The target is an oxidoreductase from Actinomycetota.

Target sequence: MPANSESDSHAFDDLVAAADAPVYLVTVSAGGERSGCLVGFASQVGIDPARFLVCLSKANHTYRVAPHAEFAAVHLVGADDTGLAALFGAETGDRTDKFDRCRWRPGPHGVPVLLDAVAWFCGRILTRYDFGDHVGFVLAPEDGEAPADAPAVLRFHHVAAMRPGHPA

Starting minibinder: SESYEEQFERQRQALLAASSQEEREAVVEEMYDLLDEIEENEDISESDRQIKDIALILIAIYYPGGEALYLRRRARKQ

Computed backbone of the complex, before any changes:
């Protein structure tokens, strides 16, 4: 008797959910324009030298700014700060500058740094890879700030499981 | 009648379970309908604001092209 072929596996999806990757906010600046977005596909991809990959959706406005950018800032969001994440995840056609609705400053190379992020680093964009609906940007990390103790951060699976109005 | 929380819970499950672009888009359309209704309500609760935040985050993560869809919906309201 062969194994149950109807146990169609969503194993890839289940693995990605179990890994529970952090949600990142990525900001760029180019040609006098600043932009930022929520990024869910990101990881360290090299150790010596250190390399970090962030993937931007081709449908995102930040992707249109990023081809002209030399640097990006990558931010972690506090576990309970869904407002900051939603602000940068909003692709709803809101014409309001997101940076008028959050605390930020110009960071290294003029790249916006989000003051309410729990950690950030700025990196130089080395290479771009077309992954289909997303483009990967490989960063060489430079300046950044992070707490000595590991902060509680917003994650993929945690957001997907949140129940509005209930304590964590 | 279904509360905002009940509608959102159903939509969240459907979005996470979707296996095609068509299925995701159909769910995202429903999610934007809910968000529009919440935004038209003058007395939204903290729970309603959290629904909006979480929905926007989920759309941003799981559905490439959400902005184009949102803009088409906005154009229909003019």
């Amino acid at each position: 008797m062969p194994a149950n072929s109807e146990s169609d596996s969503h194993a890839f999806d289940d693995l990605v959910a179990a890994a529970d990757a952090p949600v990142y906010l990525v900001t760029v600046s180019a040609g006098g324009e600043r932009s930022g977005c929520l990024v869910g596909f990101a990881s360290q991809v090299g150790i010596d030298p250190a390399r970090f990959l962030v993937c931007l959706s081709k449908a995102n406005h930040t992707y249109r700014v990023a081809p002209h950018a030399e640097f990006a800032a990558v931010h972690l969001v506090g576990a309970d700060d869904t407002g900051l994440a939603a602000l940068f995840g909003a692709e709803t056609g809101d014409r309001t500058d997101k940076f008028d609705r959050c605390r930020w400053r110009p960071g290294p190379h003029g790249v916006p740094v989000l003051l309410d992020a729990v950690a950030w680093f700025c990196g130089r964009i080395l290479t771009r890879y077309d992954f289909g609906d997303h483009v990967g940007f490989v960063l060489a990390p430079e300046d950044g700030e992070a707490p000595a103790d590991a902060p509680a951060v917003l994650r993929f699976h945690h957001v997907a499981a949140m129940r509005p109005g209930h304590p964590a | 009648s279904e509360s905002y929380e009940e509608q959102f819970e159903r939509q969240r499950q459907a979005l996470l379970a979707a296996s095609s672009q068509e299925e995701r888009e159909a769910v995202v359309e429903e999610m934007y309908d809910l968000l529009d209704e919440i935004e038209e309500n003058e007395d939204i609760s903290e729970s309603d604001r959290q629904i909006k935040d979480i929905a926007l985050i989920l759309i941003a993560i799981y559905y490439p092209g959400g902005e184009a869809l949102y803009l088409r919906r906005r154009a229909r309201k003019q």

All structures here are computed, and every effect on binding is a prediction drawn from those models rather than a measurement.

The first step makes three swaps in the binder: Leu58 to Arg, Ala60 to Asn and Tyr70 to Asn. On the target, Leu58 rests against Val159 and Ala160, Ala60 against Gly89, and Tyr70 against Thr92 and Gly93. Together, the swaps are predicted to weaken binding. Arg58 and Asn60 form hydrogen bonds to the target's backbone, but Asn70 has no steady partner, the binder shifts, and its first helix loses contacts. The new bonds may not repay the lost packing, though no single swap can be blamed.

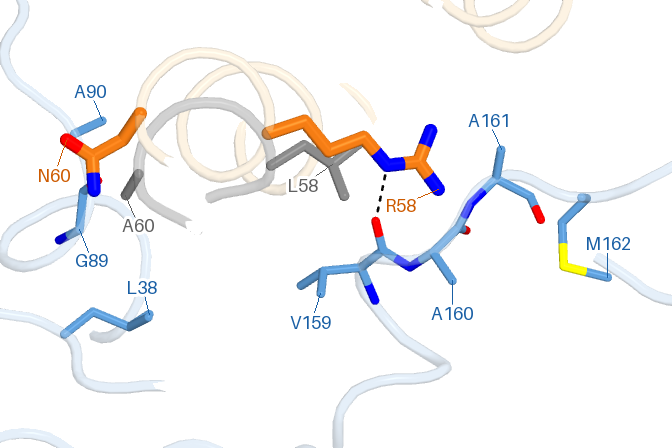
Leu58 to Arg and Ala60 to Asn near the target's Val159 and Gly89, with old side chains in gray, new ones in orange and target residues in blue. Here and below, any dashes link polar atoms that lie close in one sampled model; the text counts only contacts that most of the models share.

Back on the starting design, the next step tries Tyr32 to Ala, at a position in the second helix with no steady target contact. Predicted binding weakens. Ala32 touches nothing on the target either, while binder Leu16 and Tyr70 lose contacts. Perhaps the ring supports the binder's own shape, but the contacts don't settle it.

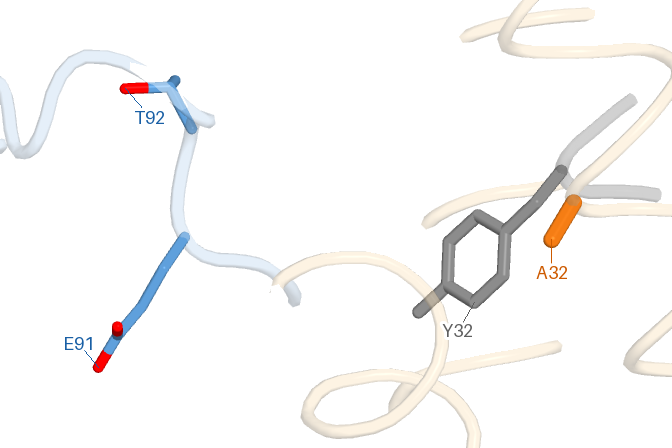
Tyr32 to Ala, beside the target's Glu91 and Thr92.

Next comes Ile61 to Tyr, in the third helix, where the isoleucine leans on the target's Phe156. This swap is predicted to strengthen binding, and it is kept. The tyrosine holds on to Phe156 and also reaches the target's Gly40 and Phe41. As the binder shifts, its Asp53 gains hydrogen bonds to the target's Thr82 and Gly83. A longer, flat side chain probably suits this aromatic patch because it covers surface that isoleucine cannot reach.

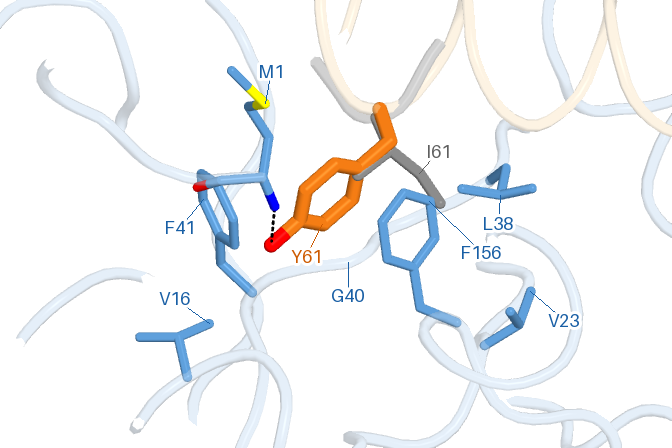
Ile61 to Tyr, among the target's Gly40, Phe41 and Phe156.

On this new base, the swap is Pro64 to Gly, in a binder loop that touches the target's Ser57. The model predicts stronger binding, so Gly64 joins Tyr61 in the best design so far. Its backbone forms a hydrogen bond with Ser57, and binder Tyr32 and Glu67 bond to the backbone of the target's Glu91 and His61, respectively, although Asp53 loses its new bonds for now. Unlike proline, glycine is flexible and has a backbone NH, which may let the loop settle against the target.

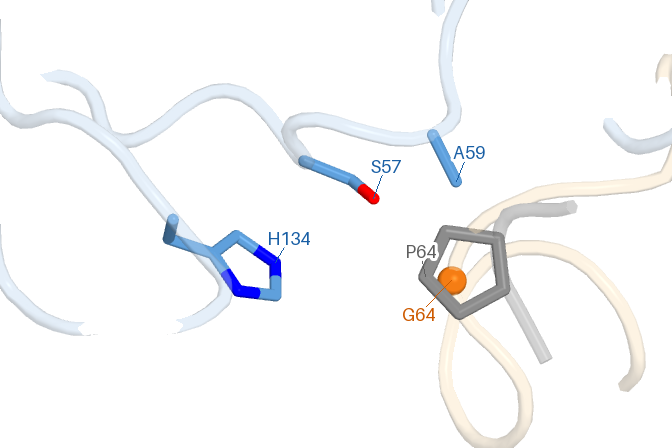
Pro64 to Gly, near the target's Ser57 and Ala59.

The following step tests Glu5 to Arg, where the glutamate only grazes the target's Pro164. Predicted binding stays about the same, and the swap is dropped. Arginine makes equally little contact, and small gains elsewhere bring no clear benefit. In this design the position seems too peripheral for its charge to matter much.

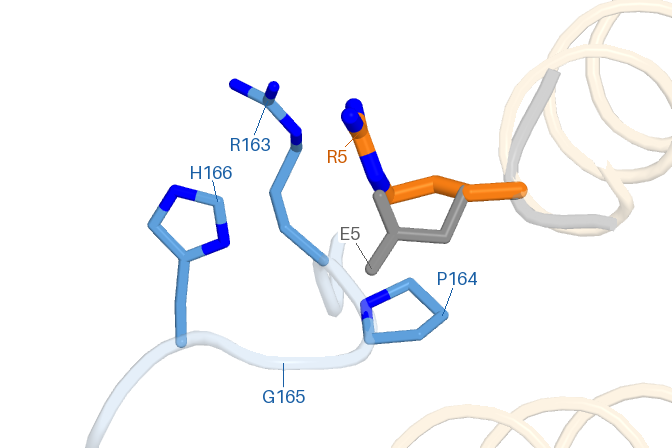
Glu5 to Arg, near the target's Arg163 and Pro164.

Leu58 to Phe revisits the binder leucine that lies against the target's Val159 and Ala160. It is predicted to weaken binding sharply. The ring meets Phe156 and Ala160 but leaves Val159, and farther off, binder Tyr32 and Leu56 lose their hydrogen bonds to the target's Glu91 and Ala90. The site seems to fit leucine closely, so extra bulk may tilt the helix even when it is hydrophobic.

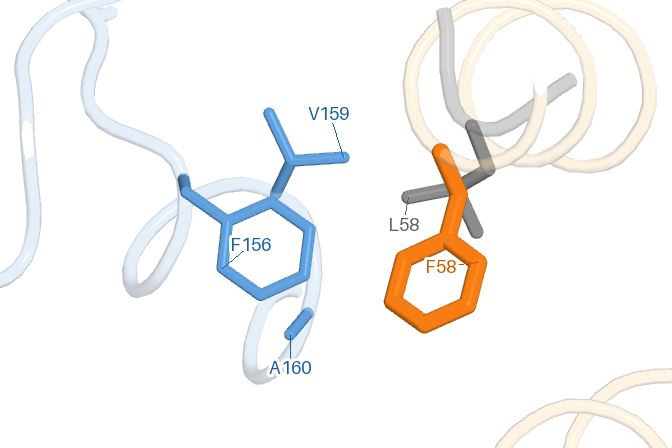
Leu58 to Phe, beside the target's Phe156, Val159 and Ala160.

Then comes Gln50 to Trp. The glutamine sits against the target's Pro164 and hydrogen-bonds to the backbone of Gly165. The prediction is for weaker binding. Tryptophan contacts the target's Met162 instead, giving up both of those interactions, and binder Ile54 also comes away from Pro164. A slim polar side chain probably suits this exposed stretch of backbone better than a broad ring.

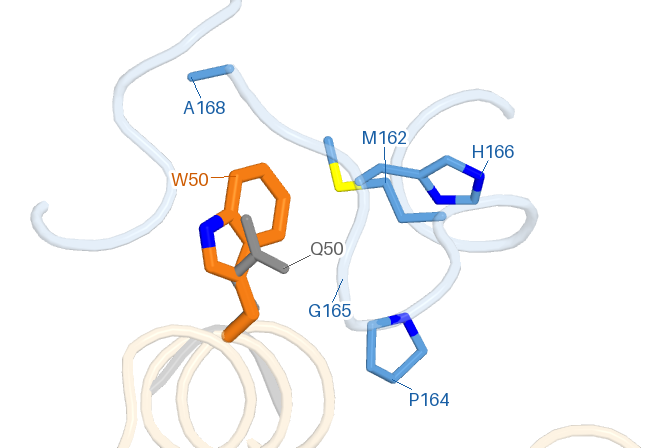
Gln50 to Trp, near the target's Met162, Pro164 and Gly165.

In the fourth helix, the swap is Tyr70 to Lys. The tyrosine now lies across the target's Glu91, Thr92 and Gly93, with a hydrogen bond to the Gly93 backbone. This is predicted to weaken binding. Lysine finds no steady contact, even though the target's loop carries a glutamate. Asparagine found none here either, which suggests that the loop favors a flat ring over a flexible polar group.

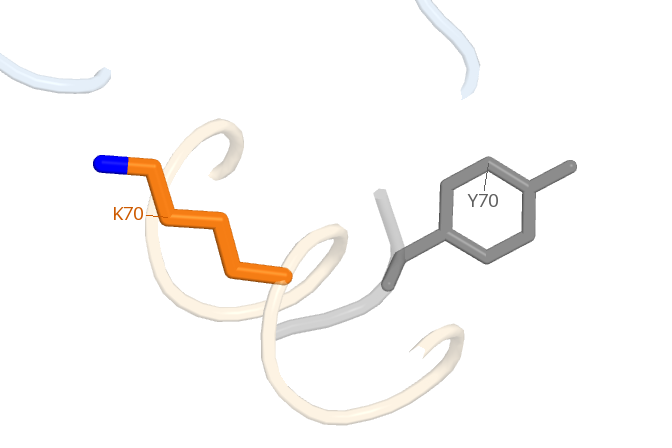
Tyr70 to Lys, with the old binder overlaid on the new pose and no target residue near enough to draw.

Glu67 to Phe changes a residue in the same helix that forms a salt bridge with the target's Arg64, touches His61 and hydrogen-bonds to its backbone. Predicted binding falls steeply. The phenylalanine lies against the target's His61 and Glu91, and its backbone bonds to Ala59, but the salt bridge is gone. The new packing apparently cannot replace a negative charge facing arginine.

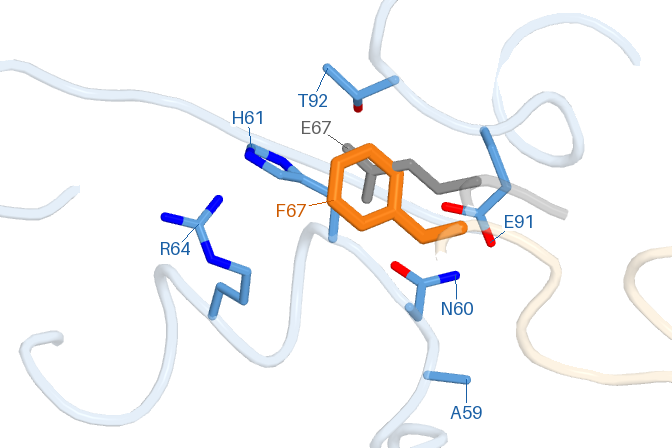
Glu67 to Phe, among the target's His61, Arg64 and Glu91.

Another step at that position tries Glu67 to Pro, again replacing the partner of the target's His61 and Arg64. Binding is predicted to weaken, though less than with phenylalanine. Proline makes no steady target contact and may also disturb the helix. Since both a large and a small replacement do worse, the missing carboxylate is the likeliest common cause.

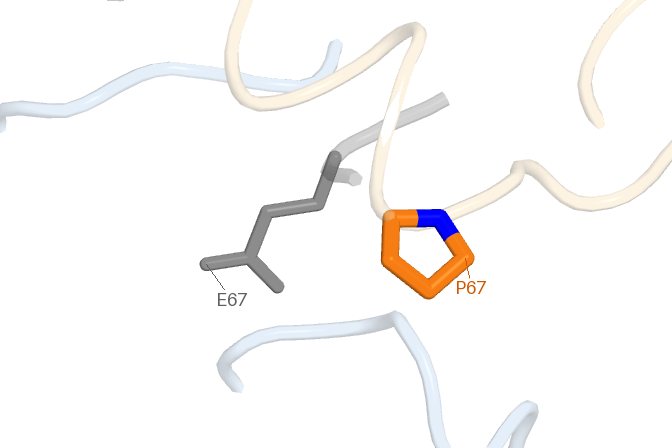
Glu67 to Pro, with the old binder overlaid on the new pose and no target residue within drawing range.

The next swap is Ile57 to Leu. This isoleucine nestles among the target's Leu38, Thr82, Ala85, Ala86, Phe156 and Val159. The change is predicted to weaken binding greatly. Leucine keeps the alanines and finds Met162 but loses the rest. The two side chains have the same atoms and differ in where they branch, so this pocket appears to select for shape as well as hydrophobicity.

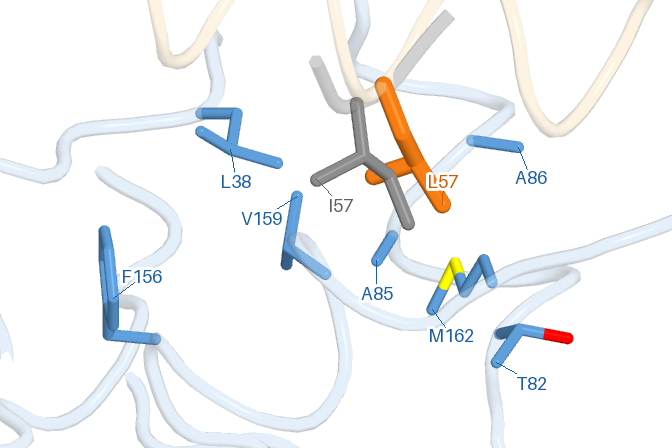
Ile57 to Leu, surrounded by the target's Leu38, Ala85, Ala86 and Val159.

A combined step brings Tyr32 to Pro, Ala60 to Leu and Tyr61 to Trp. On the target, Tyr32 bonds to the Glu91 backbone, Ala60 touches Gly89, and Tyr61 covers Gly40, Phe41 and Phe156. Much weaker binding is predicted. The binder shifts: Pro32 loses contact, Leu60 reaches the target's Leu38, and Trp61 trades Gly40 and Phe41 for Ala17 and His157. Crowding and a proline within a helix are both plausible causes, and this step cannot separate them.

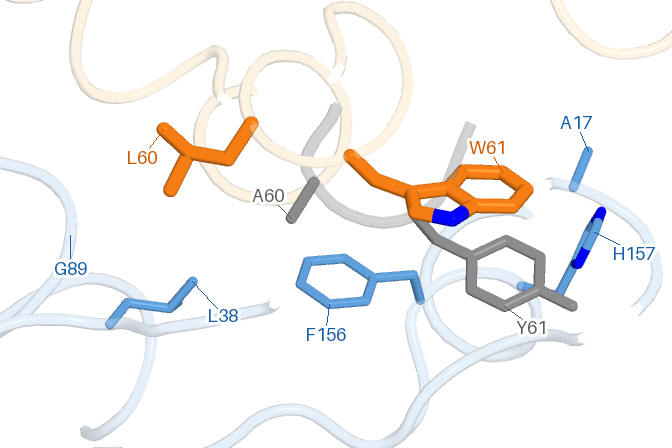
Tyr61 to Trp and Ala60 to Leu near the target's Leu38, Gly89 and Phe156, with the old binder overlaid on the new pose.

Ala60 to Val then tests, on its own, the position facing the target's Gly89. It is predicted to weaken binding. Valine adds a contact with the target's Leu38, but binder Leu56 and Tyr32 lose their hydrogen bonds to Ala90 and Glu91. A small side chain probably lets the helix lie close to this loop, which also fits the earlier steps containing Asn60 and Leu60.

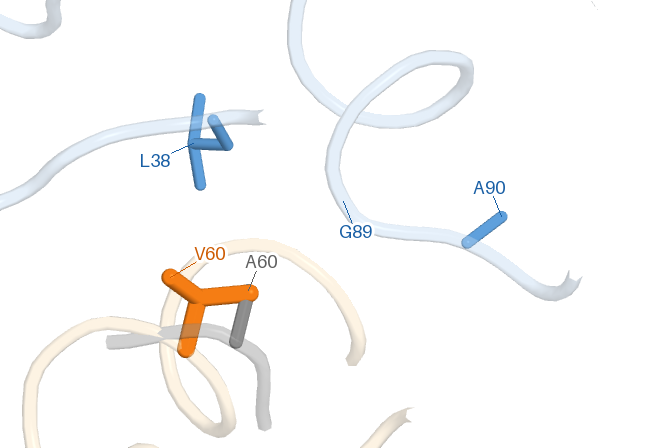
Ala60 to Val, beside the target's Leu38, Gly89 and Ala90.

Arg12 to Ala, Tyr62 to Phe and Glu67 to Val arrive together. Arg12 hydrogen-bonds to the backbone of the target's Ala160 and Met162, Tyr62 has no steady contact, and Glu67 pairs with the target's Arg64. Predicted binding weakens drastically. The model no longer places the binder with any confidence, so there are no new contacts to read. Removing polar anchors from two separate helices could explain this, but their shares are unknown.

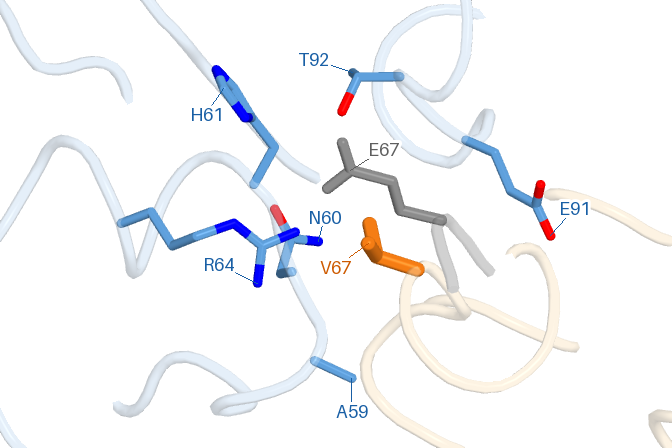
Glu67 to Val, near the target's His61 and Arg64.

Another set combines Ile54 to Leu, Tyr62 to Arg and Leu71 to Asp. Ile54 rests on the target's Met162 and Pro164, Tyr62 lacks a steady partner, and Leu71 only brushes the target's Arg95. The set is predicted to strengthen binding, and all three swaps enter the best design so far. Leu54 keeps the same partners and Asp71 remains marginal, while Arg62 forms a salt bridge with the target's Asp13. Binder Glu5 also pairs with the target's Arg163. Better charge matching is a reasonable explanation, although no swap here is tested alone.

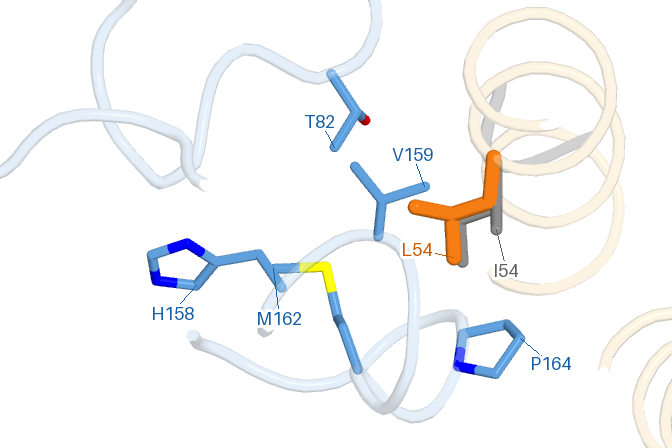
Ile54 to Leu, near the target's Met162 and Pro164.

From there, Leu54 to Phe alters the residue lying against the target's Met162 and Pro164. The model predicts far weaker binding. The ring keeps both partners and adds Thr82, but binder Glu5 and Arg12 lose contacts along the same stretch of the target. Isoleucine and leucine both fit here, so the larger ring may wedge the first helix away.

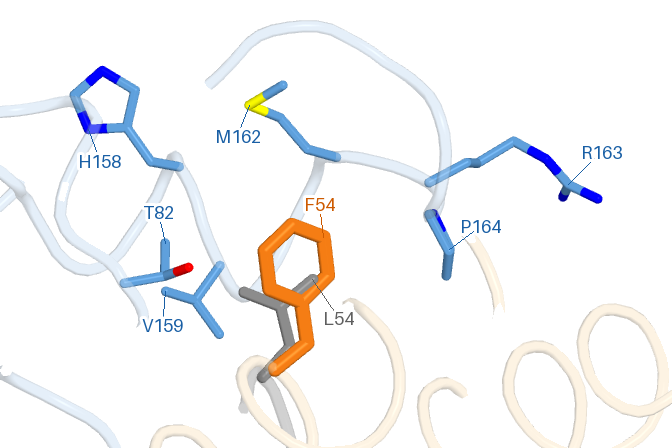
Leu54 to Phe, among the target's Thr82, Met162 and Pro164.

Next door is Asp53 to Ala. In the best design so far, the aspartate hydrogen-bonds to the target's Thr82 and the backbone of Gly83, and touches Ala86. This swap is predicted to weaken binding severely, and no reliable bound arrangement emerges. Aspartate is well suited to accepting hydrogen bonds near the start of a helix, where these target residues sit, so it probably helps fix the binder in place.

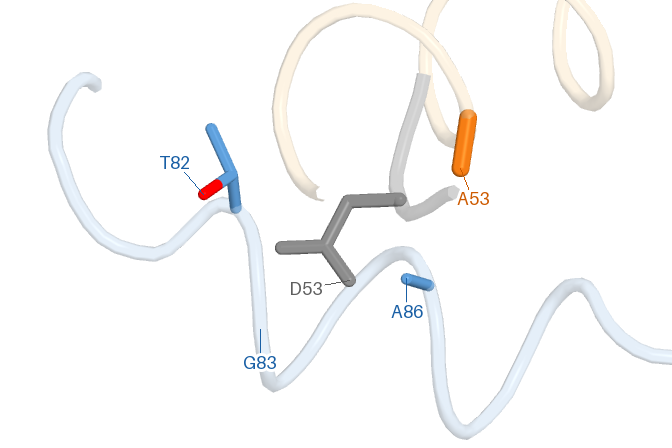
Asp53 to Ala, beside the target's Thr82, Gly83 and Ala86.

The best design overall carries Ile54 to Leu, Ile61 to Tyr, Tyr62 to Arg, Pro64 to Gly and Leu71 to Asp. Its interface is modelled with confidence, and it is predicted to bind far more strongly than the starting design.

Final sequence: SESYEEQFERQRQALLAASSQEEREAVVEEMYDLLDEIEENEDISESDRQIKDLALILIAYRYGGGEALYDRRRARKQ

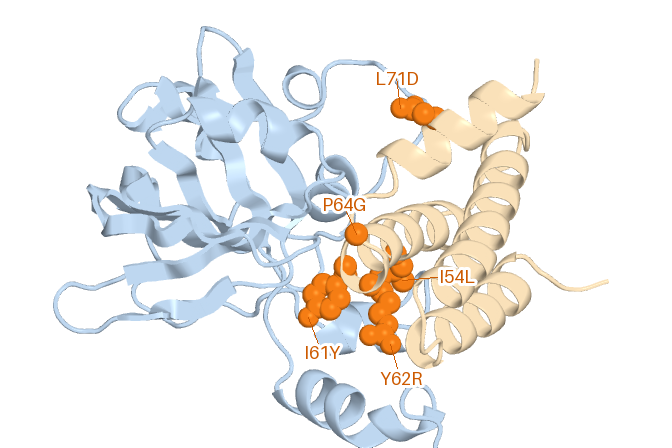
The final complex, with the target in pale blue, the binder in pale orange and the side chains that differ from the start as orange spheres.

For this target, the predictions favor a binder whose third helix presents closely fitted side chains. That means isoleucine at binder position 57 for the pocket around the target's Leu38 and Val159, leucine or isoleucine at 54, leucine at 58 and a small alanine at 60. Tyrosine suits 61, against the target's Gly40 and Phe156, and glycine is preferred to proline in the loop at 64.

Around that core, the models favor polar anchors: binder Asp53 at the target's Thr82 and Gly83, Gln50 at Gly165, and Glu67 opposite Arg64. Binder Tyr32 and Tyr70 are worth keeping along the target's Glu91 to Gly93 loop. Binder Arg12, on the backbone around the target's Ala160, and Arg62, opposite Asp13, also look useful, though each was changed only in combination.

The changes to avoid, by these predictions, are big rings at binder positions 50, 54 and 58, extra bulk at 60, different branching at 57, and loss of the acids at 53 and 67. An added contact is a poor trade when it costs a fitted pocket or a hydrogen bond elsewhere.